The target was a TIGR02450 family Trp-rich protein from Cyanobacteriota.

Target sequence: MAWRPARAWTSQRPVAGYRHFELITQGGRGPLRWVELAAVLAPSQRERVLWSELKDPSRWSSGWQSIPESDEDSSTQ

Starting nanobody sequence: QLQLVESGGGLVQAGGSMRLSCAASRNVINSLVGWHRQAPGKQRELVAKIIIGEQTYADSVKGRFTISRDNTKNTVYLQMNSLKVEDTAVYYCAARDADHLDDYWGQGTQVTVSS

This is the structural model for those sequences.
């Protein structure tokens, strides 16, 4: 079965300060296929991400999941 | 199917506190859960929402309201402090499922703040 992007995503590192995203739209063709993700807590914050990048588990996980431990540095002063 | 039941509303004097509960019929640990409110003659507005360990608030309630979650009870809370007459509304719990992005709504609980 061909891969299709999930509707919900978690970034492994903060993207504009957010980790949890929702797929809004998609486009492109072949290796340039992309999605537009919106932060669920701030929907005006949008990111365009290639399908190839979404398939990289070091950068993205499908679904809304717990924030990795390394993120504690961003929440501490 | 997801069912949401709000509780904890009622009458409270201005300056007082109240905690609302939203009990979910199944685990919502990976769902976007939020509180909305609708005052008479006004449009429904977002009050607060929580996803995993992140949350956001409407400007009108920042510093006074806190959203939280108890995963052992499948319950999301809204702690409301320093209540104002302007906070009078029906408060609704809503959840969005990550798999299908469907919105589920409770039936609402009335909060009345008297001066």
């Amino acid at each position: 079965m061909a891969w299709r992007p999930a509707r919900a995503w978690t970034s492994q590192r903060p993207v504009a300060g957010y980790r949890h995203f929702e797929l809004i739209t998609q486009g492109g063709r072949g290796p340039l296929r992309w999605v537009e993700l919106a932060a669920v807590l701030a929907p005006s914050q949008r990111e365009r991400v290639l399908w190839s990048e979404l398939k990289d588990p070091s950068r993205w996980s499908s679904g809304w999941q717990s924030i990795p431990e390394s993120d504690e540095d961003s929440s501490t002063q | 199917q997801l069912q949401l039941v709000e509780s904890g509303g009622g009458l409270v004097q201005a300056g007082g506190s109240m905690r609302l509960s939203c009990a979910a019929s199944r685990n919502v640990i990976n769902s976007l859960v939020g509180w909305h409110r609708q005052a008479p003659g006004k449009q429904r507005e977002l009050v607060a929402k929580i996803i995993i360990g992140e949350q956001t608030y409407a400007d009108s309630v920042k510093g006074r309201f806190t959203i939280s979650r108890d995963n052992t009870k499948n319950t999301v809370y809204l702690q409301m402090n320093s209540l104002k007459v302007e906070d009078t509304a029906v408060y609704y719990c809503a959840a969005r499922d990550a798999d299908h992005l469907d919105d589920y709504w409770g039936q609402g609980t009335q909060v009345t703040v008297s001066s």

Every structure and every effect on binding described here was computed, and none was measured in an experiment.

## Step 1: I51->Q

In the model, the swap I51->Q made the binder far less sticky toward the target. I51, in the binder's CDR2 loop, had nestled against the target's H20, V40, L41 and W64. With glutamine there, the complex could not be placed reliably, so the new contacts are unknown. A polar amide was presumably a poor match for this largely greasy patch. The starting design remained the parent sequence, the best so far and the base for the next swap.

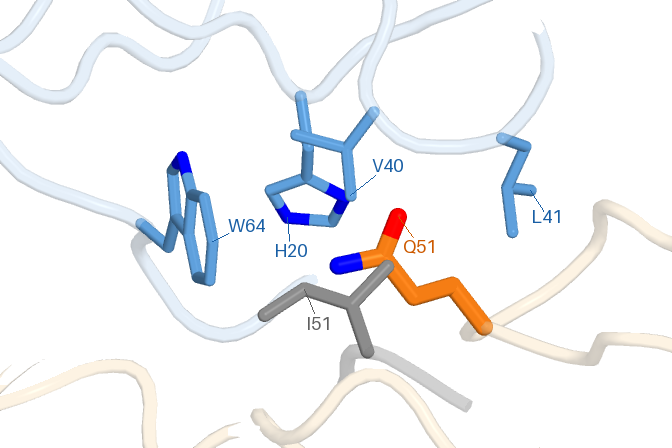
Binder swap I51->Q beside target H20, V40, L41 and W64, with the old side chain in gray, the new one in orange and target residues in blue. The close-ups each come from a single predicted structure, whose polar contacts are dashed; the discussion ignores those that don't recur across predictions.

## Step 2: R96->G

According to the structural model, R96->G sharply decreased binding. In the parent sequence, this CDR3 arginine formed a salt bridge with target E22 and leaned on target W64. Glycine has no side chain to do either job, and it may also have loosened the loop, though the variant gave no trustworthy pose to inspect. R96 stayed.

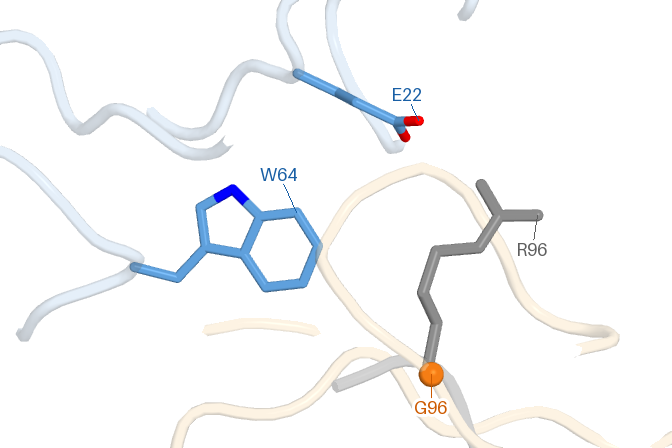
R96->G, with the variant laid onto the earlier design's pose, beside target E22 and W64.

## Step 3: L101->E

Against the parent sequence, L101->E likely tied on binding. The CDR3 leucine had rested against target R7, E22 and W64, while glutamate only grazed R7 and formed no salt bridge with it. The binder's R96 also lost touch with target W64. That so much could go at no clear cost suggested the leucine's packing contributed little. The swap was not kept.

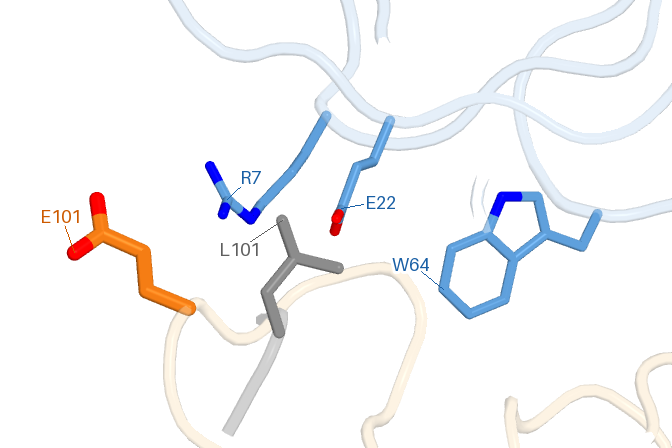
L101->E with target R7, E22 and W64.

## Step 4: N30->H

N30->H was predicted to improve binding. The asparagine, in CDR1, had hardly reached target W64, whereas histidine made a hydrogen bond to that residue's backbone. The ring probably held a polar nitrogen where the shorter amide could not, adding a new grip on a residue the binder already surrounded. This variant became the parent sequence.

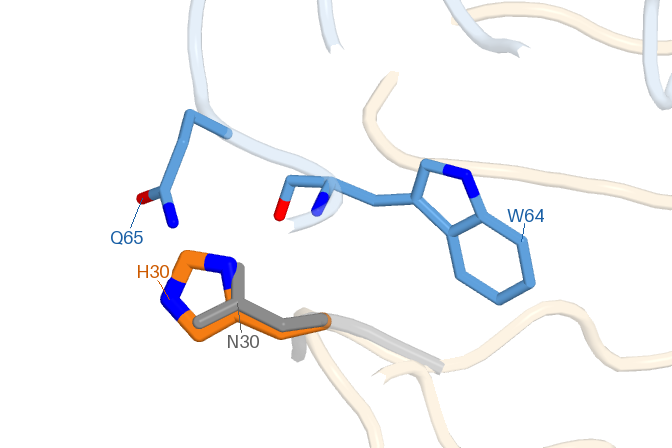
N30->H with target W64 and Q65.

## Step 5: L101->A

The L101->A variant's predicted affinity stayed about level with that of the parent sequence. Alanine gave up the leucine's contacts with target E22 and W64 and just brushed R7, and the binder's K49 stopped packing against target L41. As with glutamate, the result suggested that leucine was dispensable here. With no gain from the swap, L101 stayed.

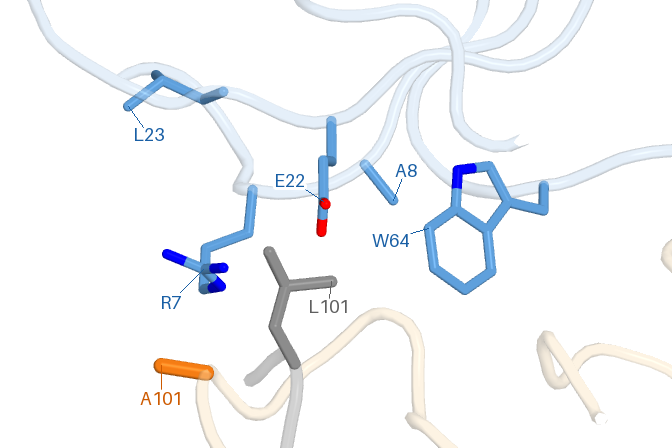
L101->A with target R7, A8, E22, L23 and W64.

## Step 6: E54->Y

Summed up briefly, the prediction for E54->Y was much better. In the parent sequence, this CDR2 glutamate only lay against target L41, without the hydrogen bond to target H20 seen in the starting design. Tyrosine kept the L41 contact, packed against target H20, T76 and Q77, and made a hydrogen bond to target E69.

Both parts of the side chain seemed useful: a broad ring for packing, and a hydroxyl that can donate a hydrogen bond to an acidic residue that glutamate would tend to repel. Y54 joined H30 in the parent sequence.

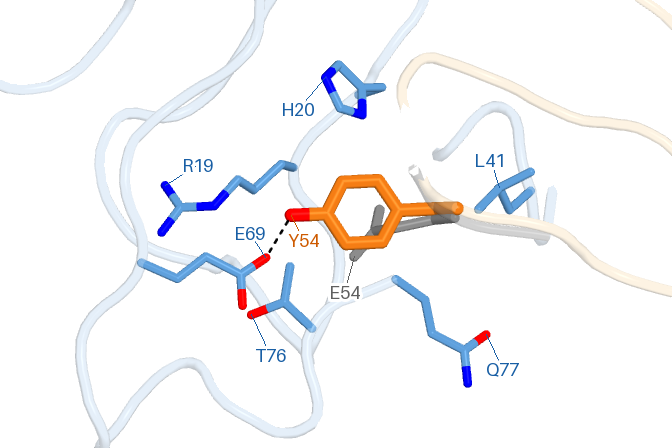
E54->Y with target R19, H20, L41, E69, T76 and Q77.

## Step 7: R96->L

R96->L left the modelled binder far less sticky toward the target. Leucine still touched target W64, but the salt bridge to target E22 was gone, as was the contact between binder L101 and E22. Together with the glycine result, this suggested that filling the space was not enough and that position 96 needed its positive charge. The arginine was retained.

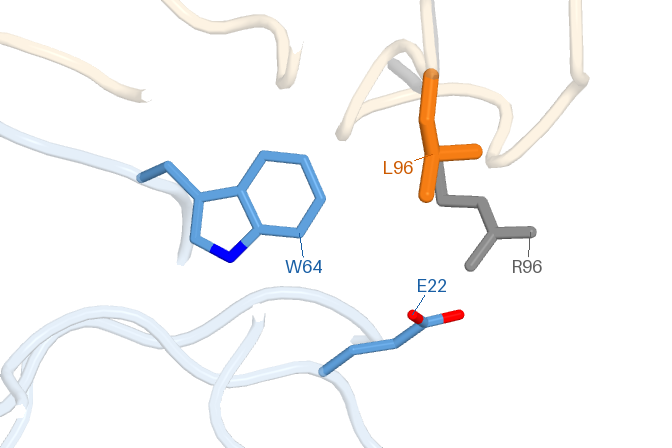
R96->L with target E22 and W64.

## Step 8: A98->V

The structural model indicated that A98->V greatly decreased binding. The small CDR3 alanine had sat against target W64. Valine kept that contact and reached target A8 and G63 too, while binder L101 came away from target E22. Touching more of the target did not mean fitting it better: the branched side chain may have crowded the site or nudged the loop. A98 stayed.

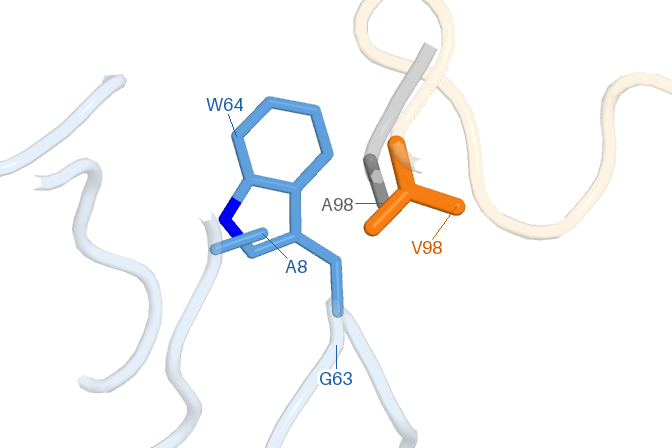
A98->V with target A8, G63 and W64.

## Step 9: H30->I

Set against the parent sequence, H30->I was predicted to lose on binding. Isoleucine's side chain cannot form a hydrogen bond, so the link to the backbone of target W64 gave way to a glancing touch. Elsewhere, binder K49 lost its packing with target L41, and binder L101 lost target E22 and W64. Both asparagine and isoleucine had now trailed histidine, which pointed to the hydrogen bond as its likely advantage. H30 was kept.

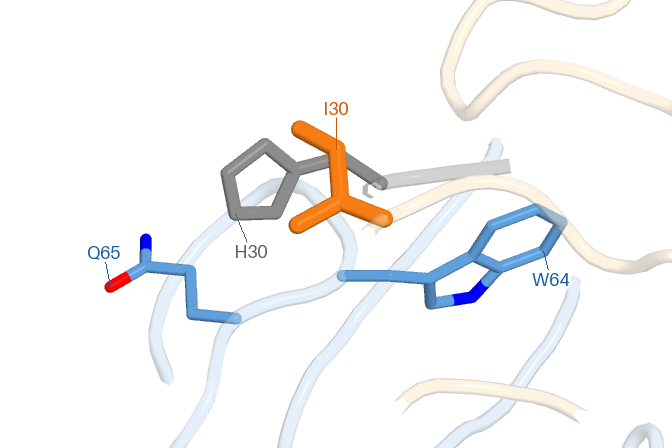
H30->I with target W64 and Q65.

## Step 10: S31->E

S31->E probably improved binding, going by the model. Serine and glutamate alike only skimmed target W64 from this CDR1 position, so the contacts did not explain the gain. A longer-range charge effect or a change in the loop's preferred shape was possible, but neither was shown. E31 was carried forward with H30 and Y54.

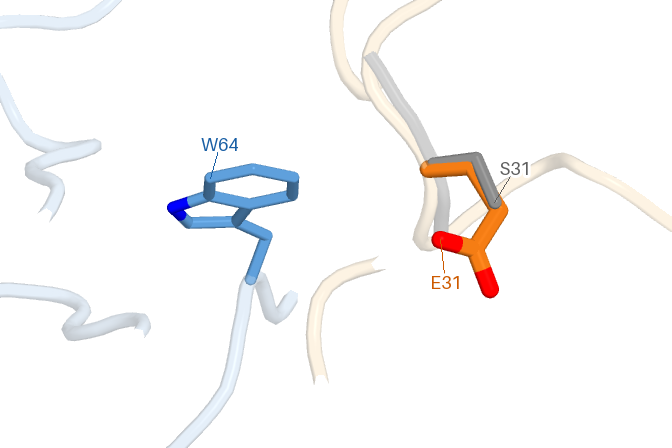
S31->E with target W64.

## Step 11: A98->W

The A98->W variant's computed affinity sank below that of the parent sequence. Tryptophan retained alanine's contact with target W64 and added target G63. The penalty was milder than valine's had been on the earlier parent, so size alone could not account for the pattern, and valine's branching near the backbone may have mattered too. Still, both larger residues lost to alanine, which stayed.

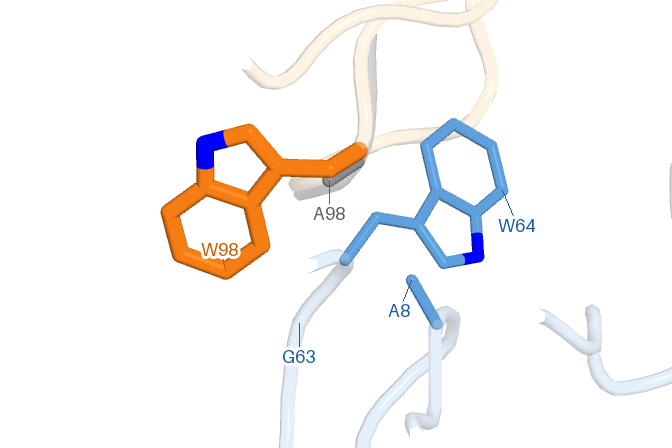
A98->W with target A8, G63 and W64.

## Step 12: D99->E

In a word, the predicted effect of D99->E was neutral. This CDR3 aspartate had only fleeting contact with target R7, and so did glutamate. Carrying the same charge on a slightly longer side chain produced no salt bridge, and the parent sequence was unchanged.

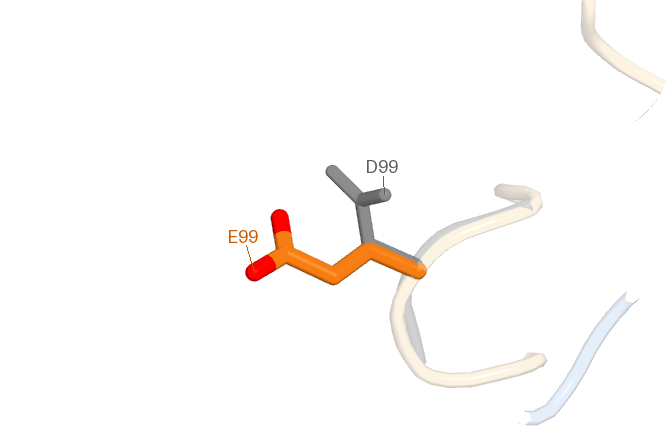
D99->E, with no target residue close enough to be drawn.

## Step 13: I51->F

As modelled, I51->F rendered the binder much less sticky toward the target. Phenylalanine met the same target residues as isoleucine, namely H20, V40, L41 and W64, but the surrounding contacts shifted. Binder K49 lost both its hydrogen bond to the backbone of target V40 and its packing with L41, and binder I52 parted from target Q65.

Binder H30 gained contact with target Q65 and hydrogen bonds to S66, apparently without making up the difference. The ring was probably too bulky for the site and changed how the binder sat. I51 stayed.

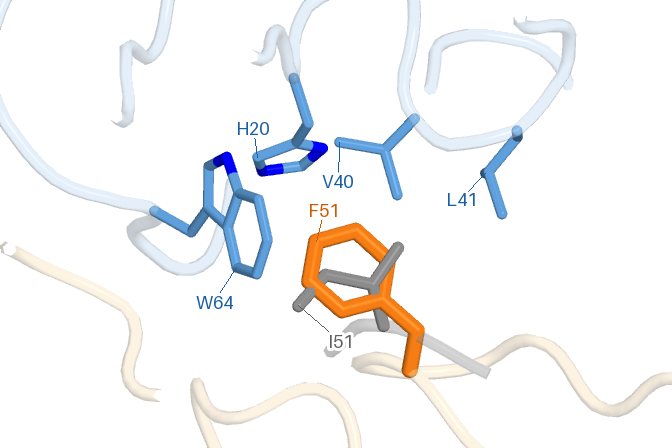
I51->F with target H20, V40, L41 and W64.

## Step 14: I52->H

According to the structural model, I52->H left binding essentially unaffected. The CDR2 isoleucine had lain against target H20, W64, Q65 and S66. Histidine kept to H20, Q65 and S66 but traded packing against W64 for a hydrogen bond to its backbone, while binder I51 lost contact with target V40. The gains and losses may have cancelled, and the swap was not adopted.

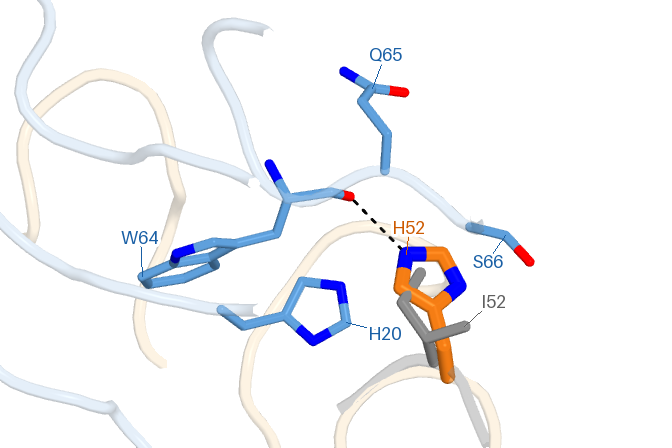
I52->H with target H20, W64, Q65 and S66.

## Step 15: D99->N

D99->N came out as a likely tie with the parent sequence on predicted binding. Asparagine, like aspartate, scarcely reached target R7. Neither lengthening this side chain nor removing its charge had made a clear difference, as one would expect at the edge of an interface. D99 remained.

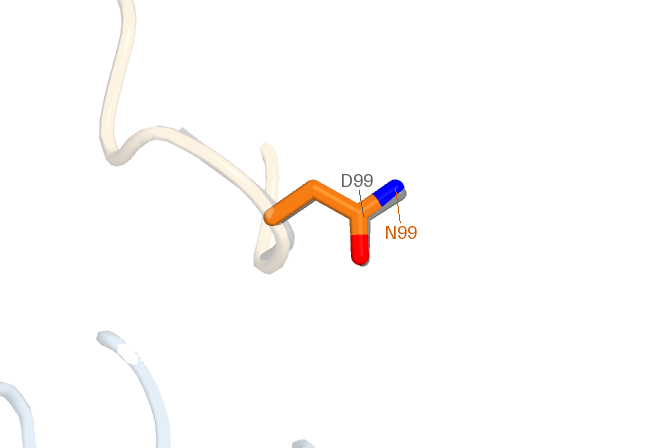
D99->N, with no target residue near enough to be shown.

## Step 16: L101->Y

L101->Y was predicted to impair binding severely. Tyrosine stayed against target R7 but lost the leucine's contacts with target E22 and W64. Those losses alone did not explain the drop, since glutamate and alanine had shed the same contacts in earlier parents at no clear cost. The large, rigid ring may simply have been hard to accommodate. The swap was dropped.

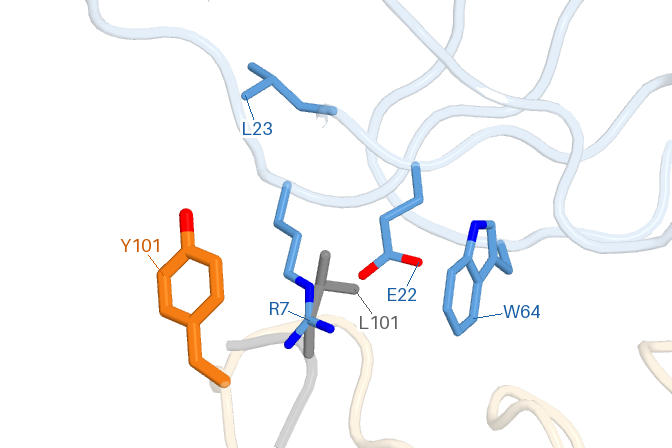
L101->Y with target R7, E22, L23 and W64.

## What this target wants from a binder

The best design of the series carried N30->H, S31->E and E54->Y. It was predicted to bind far better than the starting sequence, and its interface was modelled with confidence.

Final sequence: QLQLVESGGGLVQAGGSMRLSCAASRNVIHELVGWHRQAPGKQRELVAKIIIGYQTYADSVKGRFTISRDNTKNTVYLQMNSLKVEDTAVYYCAARDADHLDDYWGQGTQVTVSS

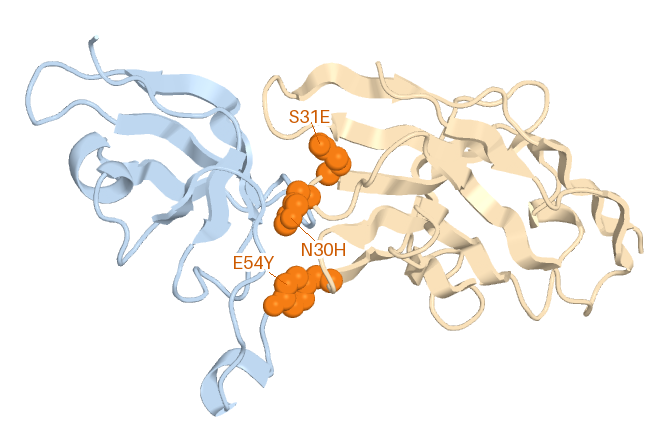
The whole final complex, with the target in pale blue, the binder in pale orange and the side chains that differ from the start as orange spheres.

The predictions favored a binder that surrounded target W64 and covered the neighboring patch of H20, V40 and L41. Binder position 51 touched all of these and did best with a medium-sized hydrophobic side chain, isoleucine. Position 96 did best with arginine, paired with target E22, and position 98 with a small alanine against W64. The binder's L32, K49 and T56 also lined this surface, but they were never varied, so their preferences remain untested.

Around that core, the predictions most strongly rewarded tyrosine at 54, which in the final model packed against target H20, T76 and Q77 and hydrogen-bonded to E69. They also favored histidine at 30, bonded to the backbone of target W64, and glutamate at 31, for reasons the contacts did not reveal. Other binder positions had some freedom: 52 accepted histidine, 99 accepted glutamate or asparagine, and 101 accepted alanine or glutamate.

The predictions argued against a polar amide at 51, against losing the arginine at 96, and against isoleucine at 30. They also argued against extra bulk near target W64, whether phenylalanine at 51, valine or tryptophan at 98, or tyrosine at 101.